# Editing a minibinder against a bacterial four-helix bundle protein

The target is a four-helix bundle protein from bacteria.

Target sequence: MNYKELDAWKESMELVQLVYEITQKFPSEEKFGLVSQLRRASVSVPSNIAEGCSRSSNKEYKRFVEIALGSILELETQLIIAAKLKLIHSEHPVFKKIENTIKIMHGLIRFLKKNS

Starting binder sequence: NNDELFQRSFQRLIRAHRALVDYIKAGGAGDHPKFARLATAAIYQLNEFGRVIRFDERDEAAQ

Predicted complex (target, then binder):
Amino acid sequence: MNYKELDAWKESMELVQLVYEITQKFPSEEKFGLVSQLRRASVSVPSNIAEGCSRSSNKEYKRFVEIALGSILELETQLIIAAKLKLIHSEHPVFKKIENTIKIMHGLIRFLKKNS
Amino acid sequence: NNDELFQRSFQRLIRAHRALVDYIKAGGAGDHPKFARLATAAIYQLNEFGRVIRFDERDEAAQ
């Protein structure tokens, strides 16, 4: 199956774009700290979805989607901290995007569990 | 067993993050001690999940 057709992958790619746009506005002193961490976590999400899709079993696929979900929860925690530090607005659209992506990923995990 | 360890850590991570997010959605103050406790718990579970992932990779490599 081509992972590029998955809603989870498409949503996670949009999330990467948002994170890069957000962090481009951060102060330069955050470039090697929070910016680096946010960008790494964001890229990890679609990377793990694509890796899982290439695996031969639904059990392995589910494992990589679960790892990807861990990366998006890391990203969410770091963005919540950024909002507390007033580096982004607490109502920034990225938080809704994360929520929607998490829902899609949980749906995929449920499907893979049933079809393992 | 590795699957049991992974699933336990994954579920603890989900619960810790849900608690933090629910606190924020309910209007919880970012300067209140409860925020710090919830954020610390979420970070702790992120680190634990990272360790479980790395342990699983090492166990596969050893076999």
């Amino acid at each position: 199956m081509n992972y590029k057709e998955l809603d989870a992958w498409k949503e996670s790619m949009e999330l990467v774009q948002l994170v890069y746009e957000i962090t481009q506005k951060f102060p330069s002193e955050e470039k090697f700290g929070l910016v680096s961490q946010l960008r790494r976590a964001s890229v990890s999400v679609p990377s793990n979805i694509a890796e899982g899709c290439s695996r031969s079993s639904n059990k392995e696929y589910k494992r990589f989607v679960e790892i990807a979900l861990g990366s998006i929860l890391e990203l969410e925690t770091q963005l919540i901290i950024a909002a507390k530090l007033k580096l982004i607005h607490s109502e920034h659209p990225v938080f809704k995007k994360i929520e929607n992506t998490i829902k899609i990923m949980h749906g995929l995990i449920r499907f893979l569990k049933k079809n393992s | 067993n590795n699957d049991e360890l992974f699933q336990r850590s994954f579920q603890r991570l989900i619960r810790a993050h849900r608690a933090l997010v629910d606190y924020i959605k309910a209007g919880g103050a970012g300067d209140h001690p409860k925020f710090a406790r919830l954020a610390t718990a979420a970070i702790y579970q992120l680190n634990e999940f990272g360790r479980v992932i790395r342990f699983d990779e090492r166990d596969e490599a050893a076999q």

All structures and outcomes here are computed predictions, untested by experiment.

## 1. His17 to Phe, Leu20 to Val

Problem: Binder His17 rests against target Leu73 and Thr77, hydrogen-bonding to the latter, while binder Leu20 meets target Ile80. What happens with Phe and Val in their places?

Solution: The pair is predicted to be very harmful, so the start remains the running best. No reliable binding arrangement emerges, and the two edits' effects cannot be separated.

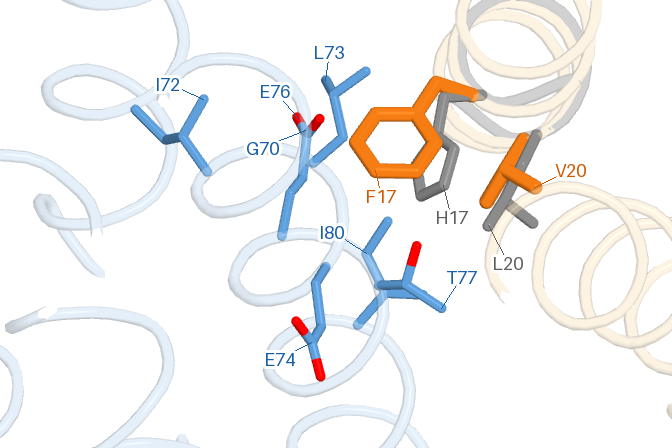
His17 to Phe and Leu20 to Val, overlaid on the earlier pose, with old side chains gray, new ones orange and target residues, including Leu73, Thr77 and Ile80, blue. Each close-up shows one of several predicted models, with close polar atoms joined by dashes; a bond that most other predictions lack is treated as absent in the text.

## 2. Leu46 to Ile

Problem: On the binder's second helix, Leu46 lies against target Glu74 and Thr77. Does switching to its isomer Ile matter?

Solution: This mutant is far superior by the score and becomes the running best. Ile46 keeps both partners, binder Ile43 gains contact with target Ile81, and binder His17 loses its hydrogen bond to target Thr77. Branching nearer the backbone may seat this helix more snugly.

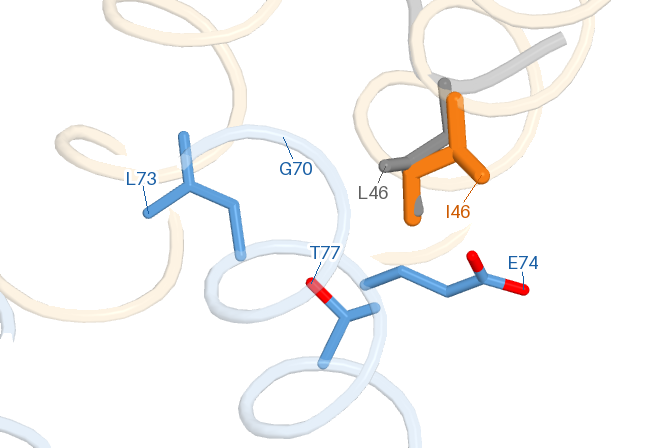
Leu46 to Ile beside target Glu74 and Thr77.

## 3. Ile14 to Val

Problem: Binder Ile14 only grazes target Leu73 and His106. What does trimming it to Val do?

Solution: The edit is predicted to be harmless, but is not kept. Val14 still brushes target Leu73, and the missing carbon probably contributes little.

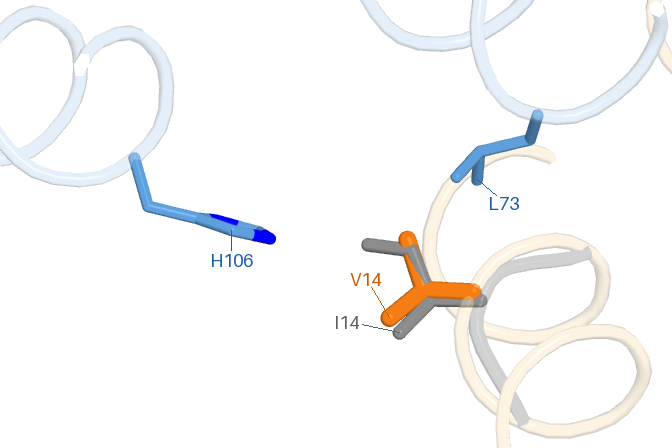
Ile14 to Val near target Leu73 and His106.

## 4. Gln7 to Asn, Leu13 to Gln

Problem: On the binder's first helix, Gln7 hydrogen-bonds to target Glu66 and Leu13 touches target Leu73. How do a shorter Asn7 and a polar Gln13 fare?

Solution: The mutant is inferior by the score. Asn7 has no lasting partner, while Gln13 leaves target Leu73 for Gly70, hydrogen-bonding to its backbone. That bond and a regained salt bridge from binder Asp3 to target Lys59 apparently cannot repay the losses.

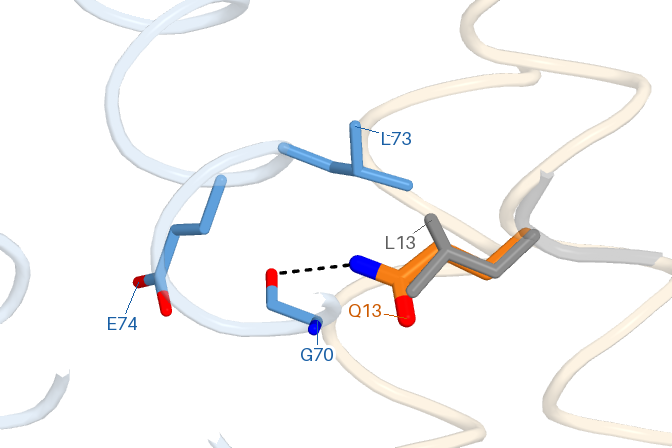
Leu13 to Gln near target Gly70 and Leu73.

## 5. Leu13 to Phe, Ile43 to Val

Problem: Binder Leu13 and Ile43 make hydrophobic contact with target Leu73 and Ile81, respectively. What if the first grows to Phe and the second shrinks to Val?

Solution: Together they are predicted to be very harmful. The binder cannot be placed with confidence, so crowding by the ring and lost reach at position 43 are only possibilities.

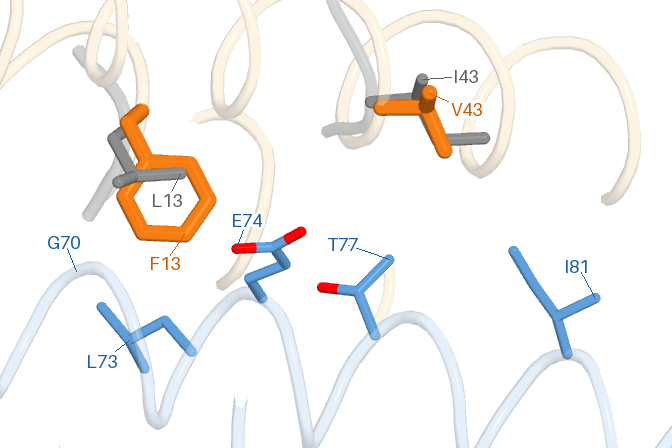
Leu13 to Phe and Ile43 to Val, with target Leu73 and Ile81.

## 6. Phe6 to Leu, Lys25 to Met

Problem: Binder Phe6 spans target Arg63, Glu66 and Ile67, and binder Lys25 forms a salt bridge with target Glu99. How do Leu and Met compare?

Solution: By the score, this mutant is far inferior. Its placement is uncertain, so contacts offer no explanation. Losing the ring, the charge or both could be responsible.

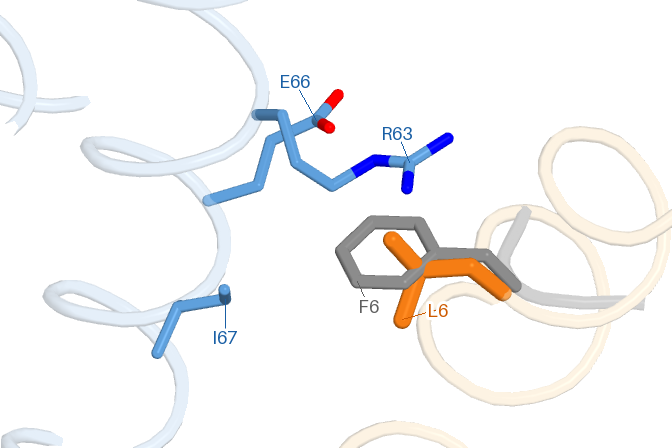
Phe6 to Leu, overlaid on the earlier pose beside target Arg63, Glu66 and Ile67.

## 7. Gly30 to Glu, Ile46 to Lys

Problem: Gly30, in the binder's loop, skims target Lys84, while binder Ile46 sits against target Glu74 and Thr77. What comes of adding complementary charges with Glu30 and Lys46?

Solution: The combination is predicted to be very harmful. Glu30 leans on target Lys84, and Lys46 forms a salt bridge with target Glu74 but leaves Thr77. Binder Ile43 also loses target Ile81. An exposed charge pair may be a poor trade for this packing.

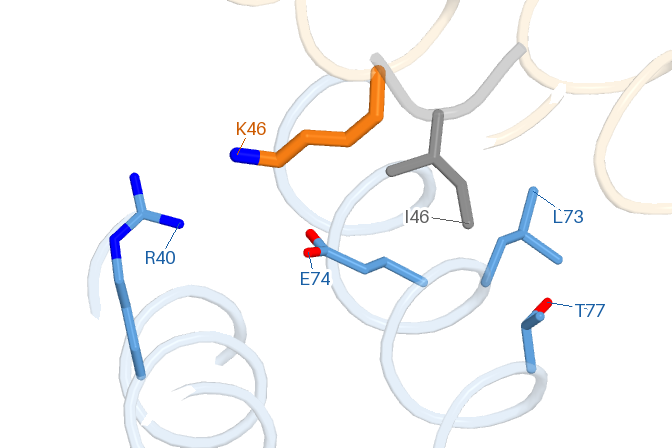
Ile46 to Lys beside target Glu74 and Thr77.

## 8. Phe10 to Thr

Problem: The ring of binder Phe10 covers target Glu66 and Leu69. What follows when Thr replaces it?

Solution: This single edit leaves the design far inferior by the score, with no dependable model of the complex. Small, polar Thr probably cannot cover the same surface, and it also suits a helix less well.

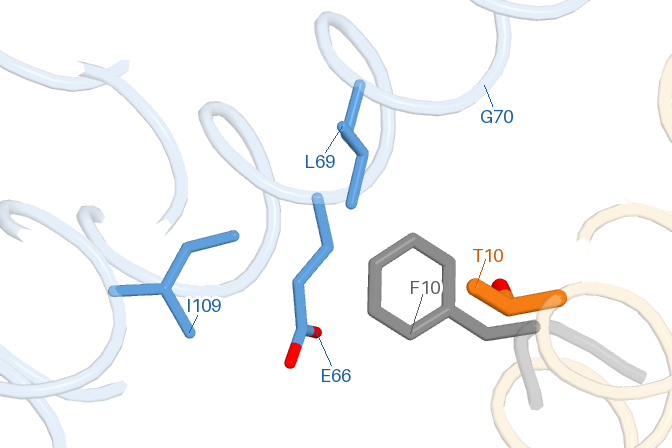
Phe10 to Thr near target Glu66 and Leu69.

## 9. His17 to Phe

Problem: In the running best, binder His17 touches target Leu73 and Glu76 and hydrogen-bonds to the latter. How does Phe do as the only edit?

Solution: It is predicted to be very harmful, even with binder Leu20 intact. No convincing placement is found. Phe is larger and lacks ring nitrogens, so it plausibly leaves target Glu76 against a greasy surface without a hydrogen-bond partner.

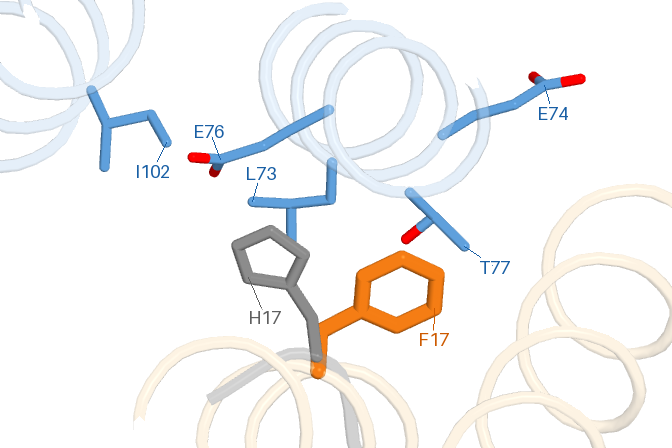
His17 to Phe, overlaid on the earlier pose near target Leu73, Glu76 and Thr77.

## 10. Gly30 to Trp, Phe35 to Tyr

Problem: Binder Gly30 hardly reaches target Lys84, while binder Phe35 rests on target Ile80 and Lys84. What do the bulkier Trp and Tyr bring?

Solution: The result is inferior by the score. Both new rings meet target Lys84, but Tyr35 gives up target Ile80. That lost hydrophobic contact may be the cost, or the loop may need glycine's flexibility.

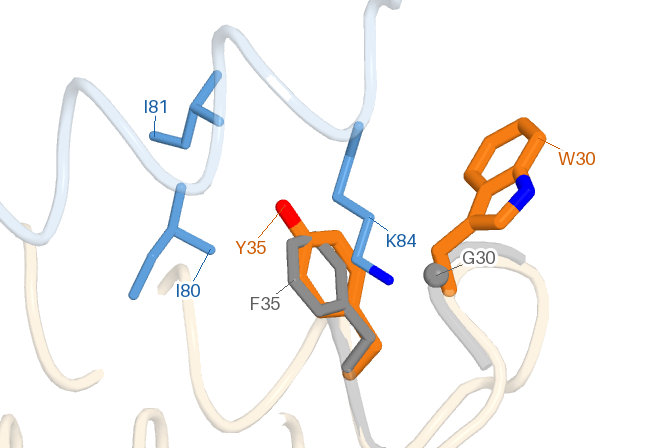
Gly30 to Trp and Phe35 to Tyr around target Ile80 and Lys84.

## 11. Ile24 to Val, Asp56 to Val

Problem: Binder Ile24 presses on target Ile80, and binder Asp56 forms a salt bridge with target Arg63. What does Val at both positions do?

Solution: The pair is predicted to be helpful, and both edits join the running best. Each Val retains only faint contact with the old partner, while binder Glu60 takes over the bridge to target Arg63. This pairing may have better geometry, though neither edit is tested alone.

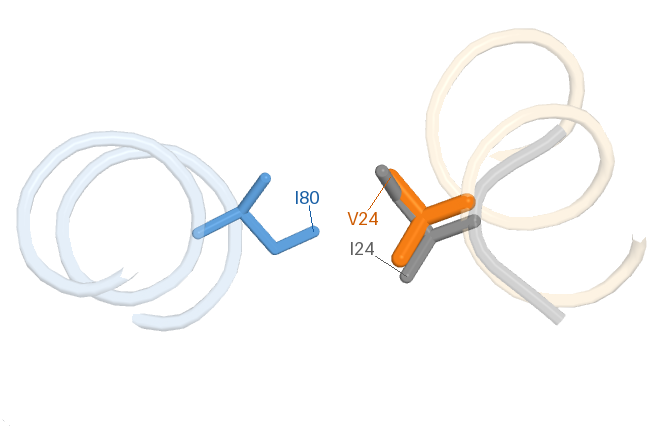
Ile24 to Val beside target Ile80.

## 12. Ile53 to Val

Problem: Binder Ile53 nestles against target Ile67. Does the shorter Val change anything?

Solution: The two designs are about level by the score, so Ile53 stays. Val53 still reaches target Ile67, suggesting that either hydrophobic side chain suffices.

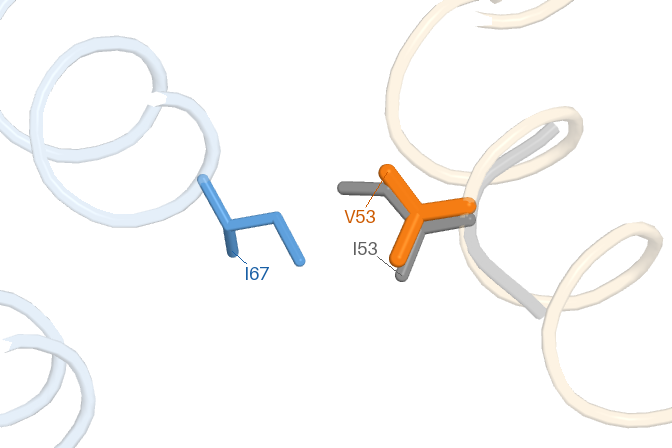
Ile53 to Val beside target Ile67.

## 13. Phe6 to Val, Ile53 to Asn

Problem: Binder Phe6 and Ile53 share target Ile67, and the ring also covers target Arg63 and Glu66. How do Val6 and Asn53 perform?

Solution: They are predicted to be very harmful. Val6 merely brushes target Arg63 and Glu66, while polar Asn53 lies against target Ile67. Binder Gly30 gains a backbone hydrogen bond to target Lys84, and binder Phe49 reaches target Glu66, but poorer hydrophobic cover around Ile67 likely outweighs both.

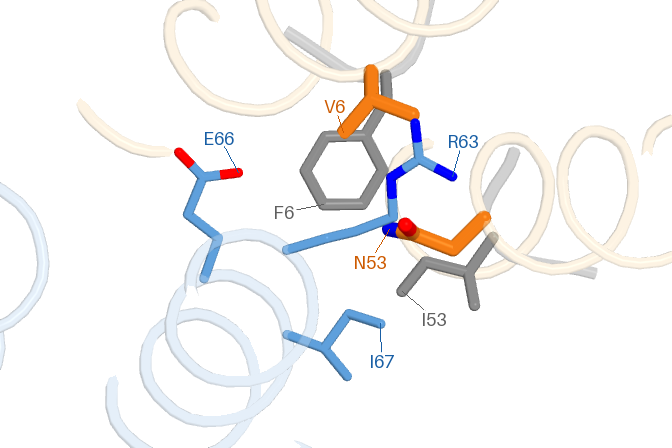
Phe6 to Val and Ile53 to Asn around target Arg63, Glu66 and Ile67.

## 14. Val21 to Arg

Problem: Binder Val21 makes glancing contact with target Glu76 and Ile80. What does a long, positive Arg do here?

Solution: Arg21 is predicted to be harmless and is not carried forward. It forms a salt bridge with target Glu76 as binder Lys25 loses its bridge to target Glu99, so gain and loss may cancel.

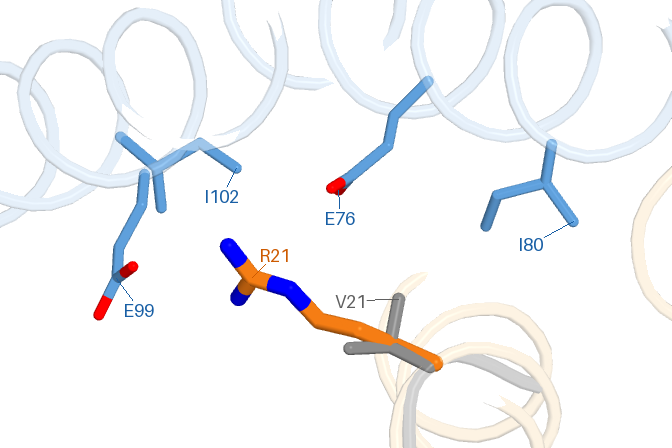
Val21 to Arg with target Glu76, Ile80 and Glu99.

## 15. Phe10 to Met, Leu13 to Tyr

Problem: Binder Phe10 lies over target Glu66 and Leu69, and binder Leu13 over target Leu73. How does a mutant with Met10 and Tyr13 rank?

Solution: It is far inferior by the score. Met10 keeps only target Glu66, and binder Phe49 loses target Ile67. Tyr13 touches target Gly70 and Leu73 and hydrogen-bonds to the target backbone at Gly70 and Glu74. Further bonds link binder His17 to target Thr77 and the binder's Gly28 backbone to target Lys84. The extra hydrogen bonds seemingly cannot replace the lost hydrophobic packing.

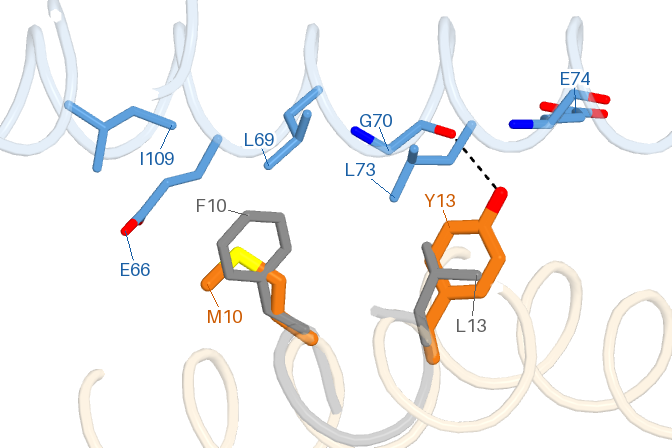
Phe10 to Met and Leu13 to Tyr near target Leu69, Gly70 and Leu73.

## 16. Asp3 to Glu

Problem: Binder Asp3 forms salt bridges with target Lys59 and Arg63. Does lengthening it to Glu matter?

Solution: The mutant is comparable by the score, and Asp3 stays. Glu3 keeps the bridge to target Arg63 alone and approaches the like-charged target Glu66. Water may screen these charges near the helix end.

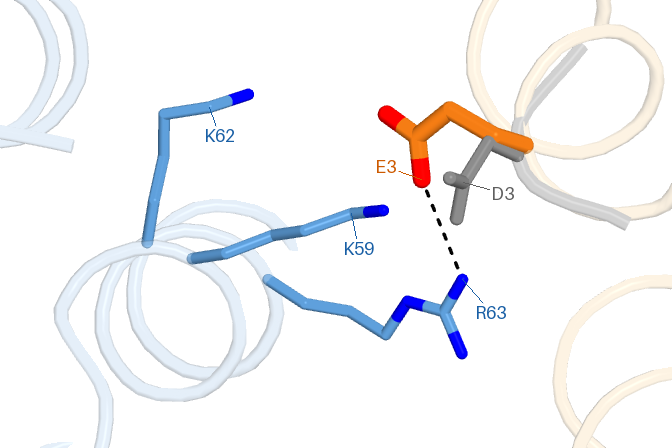
Asp3 to Glu near target Lys59 and Arg63.

## 17. Asp3 to Trp, Phe49 to Tyr

Problem: Binder Asp3 pairs with target Lys59 and Arg63, while binder Phe49 covers target Ile67 and Gly70. What happens with Trp3 and Tyr49?

Solution: These edits are predicted to be very harmful. Trp3 rests on target Lys59 with no salt bridge. Tyr49 keeps target Gly70 and hydrogen-bonds to the backbone of target Glu66, but loses Ile67. Its hydroxyl may pull the ring out of place, though Trp3 could also contribute.

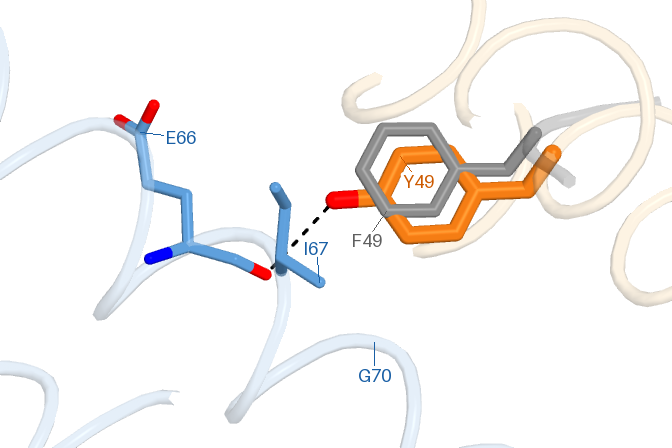
Phe49 to Tyr beside target Glu66, Ile67 and Gly70.

## 18. Asp3 to Thr

Problem: What if binder Asp3, the salt-bridge partner of target Lys59 and Arg63, becomes a small, neutral Thr?

Solution: The edit is predicted to be harmless, and the running best is unchanged. Thr3 scarcely contacts either residue, which suggests that these bridges add little.

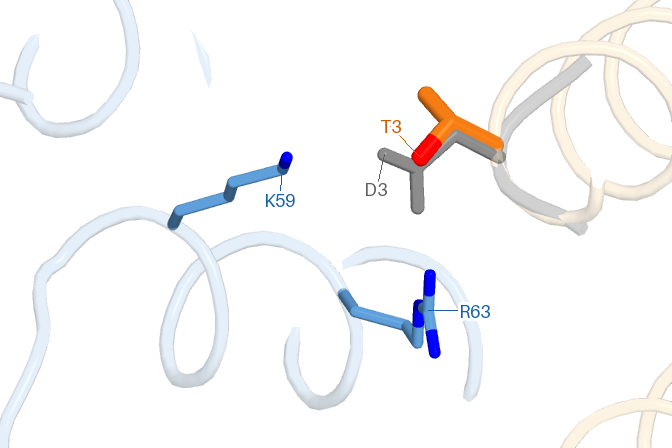
Asp3 to Thr near target Lys59 and Arg63.

## The overall best design

The best design carries Leu46 to Ile, Ile24 to Val and Asp56 to Val. It is far superior to the start by the score, and its interface is predicted with confidence.

Final binder sequence: NNDELFQRSFQRLIRAHRALVDYVKAGGAGDHPKFARLATAAIYQINEFGRVIRFVERDEAAQ

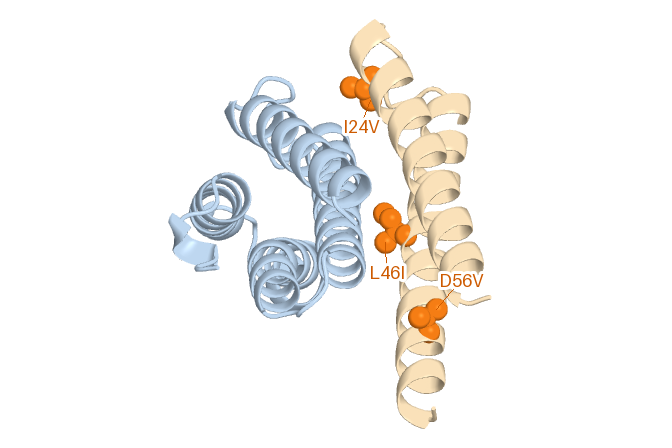
The final complex, with the target pale blue, the binder pale orange and side chains that differ from the start as orange spheres.

## What this target wants

The predictions favor hydrophobic cover along the target's helical face from Ile67 to Ile81. The binder's first helix supplies aromatic Phe6 and Phe10 and aliphatic Leu13 and Leu20. Its second adds Phe35, Ile43, Ile46, Phe49 and either Ile or Val at 53. Single edits give the clearest support to Phe at 10, Ile at 46 and a hydrogen-bonding His at 17, facing target Glu76. The other preferences rest mostly on paired edits.

Around this core, binder Gln7, Lys25 and Glu60 make modelled polar contacts with target Glu66, Glu99 and Arg63, respectively. The binder tolerates Glu or Thr at 3, Val at 14 and Arg at 21.

The predictions argue against shrinking the first helix's Phe rings, enlarging binder Leu13, or putting polar groups on the hydrophobic face. They do not favor a new hydrogen bond or salt bridge that comes at the expense of core packing.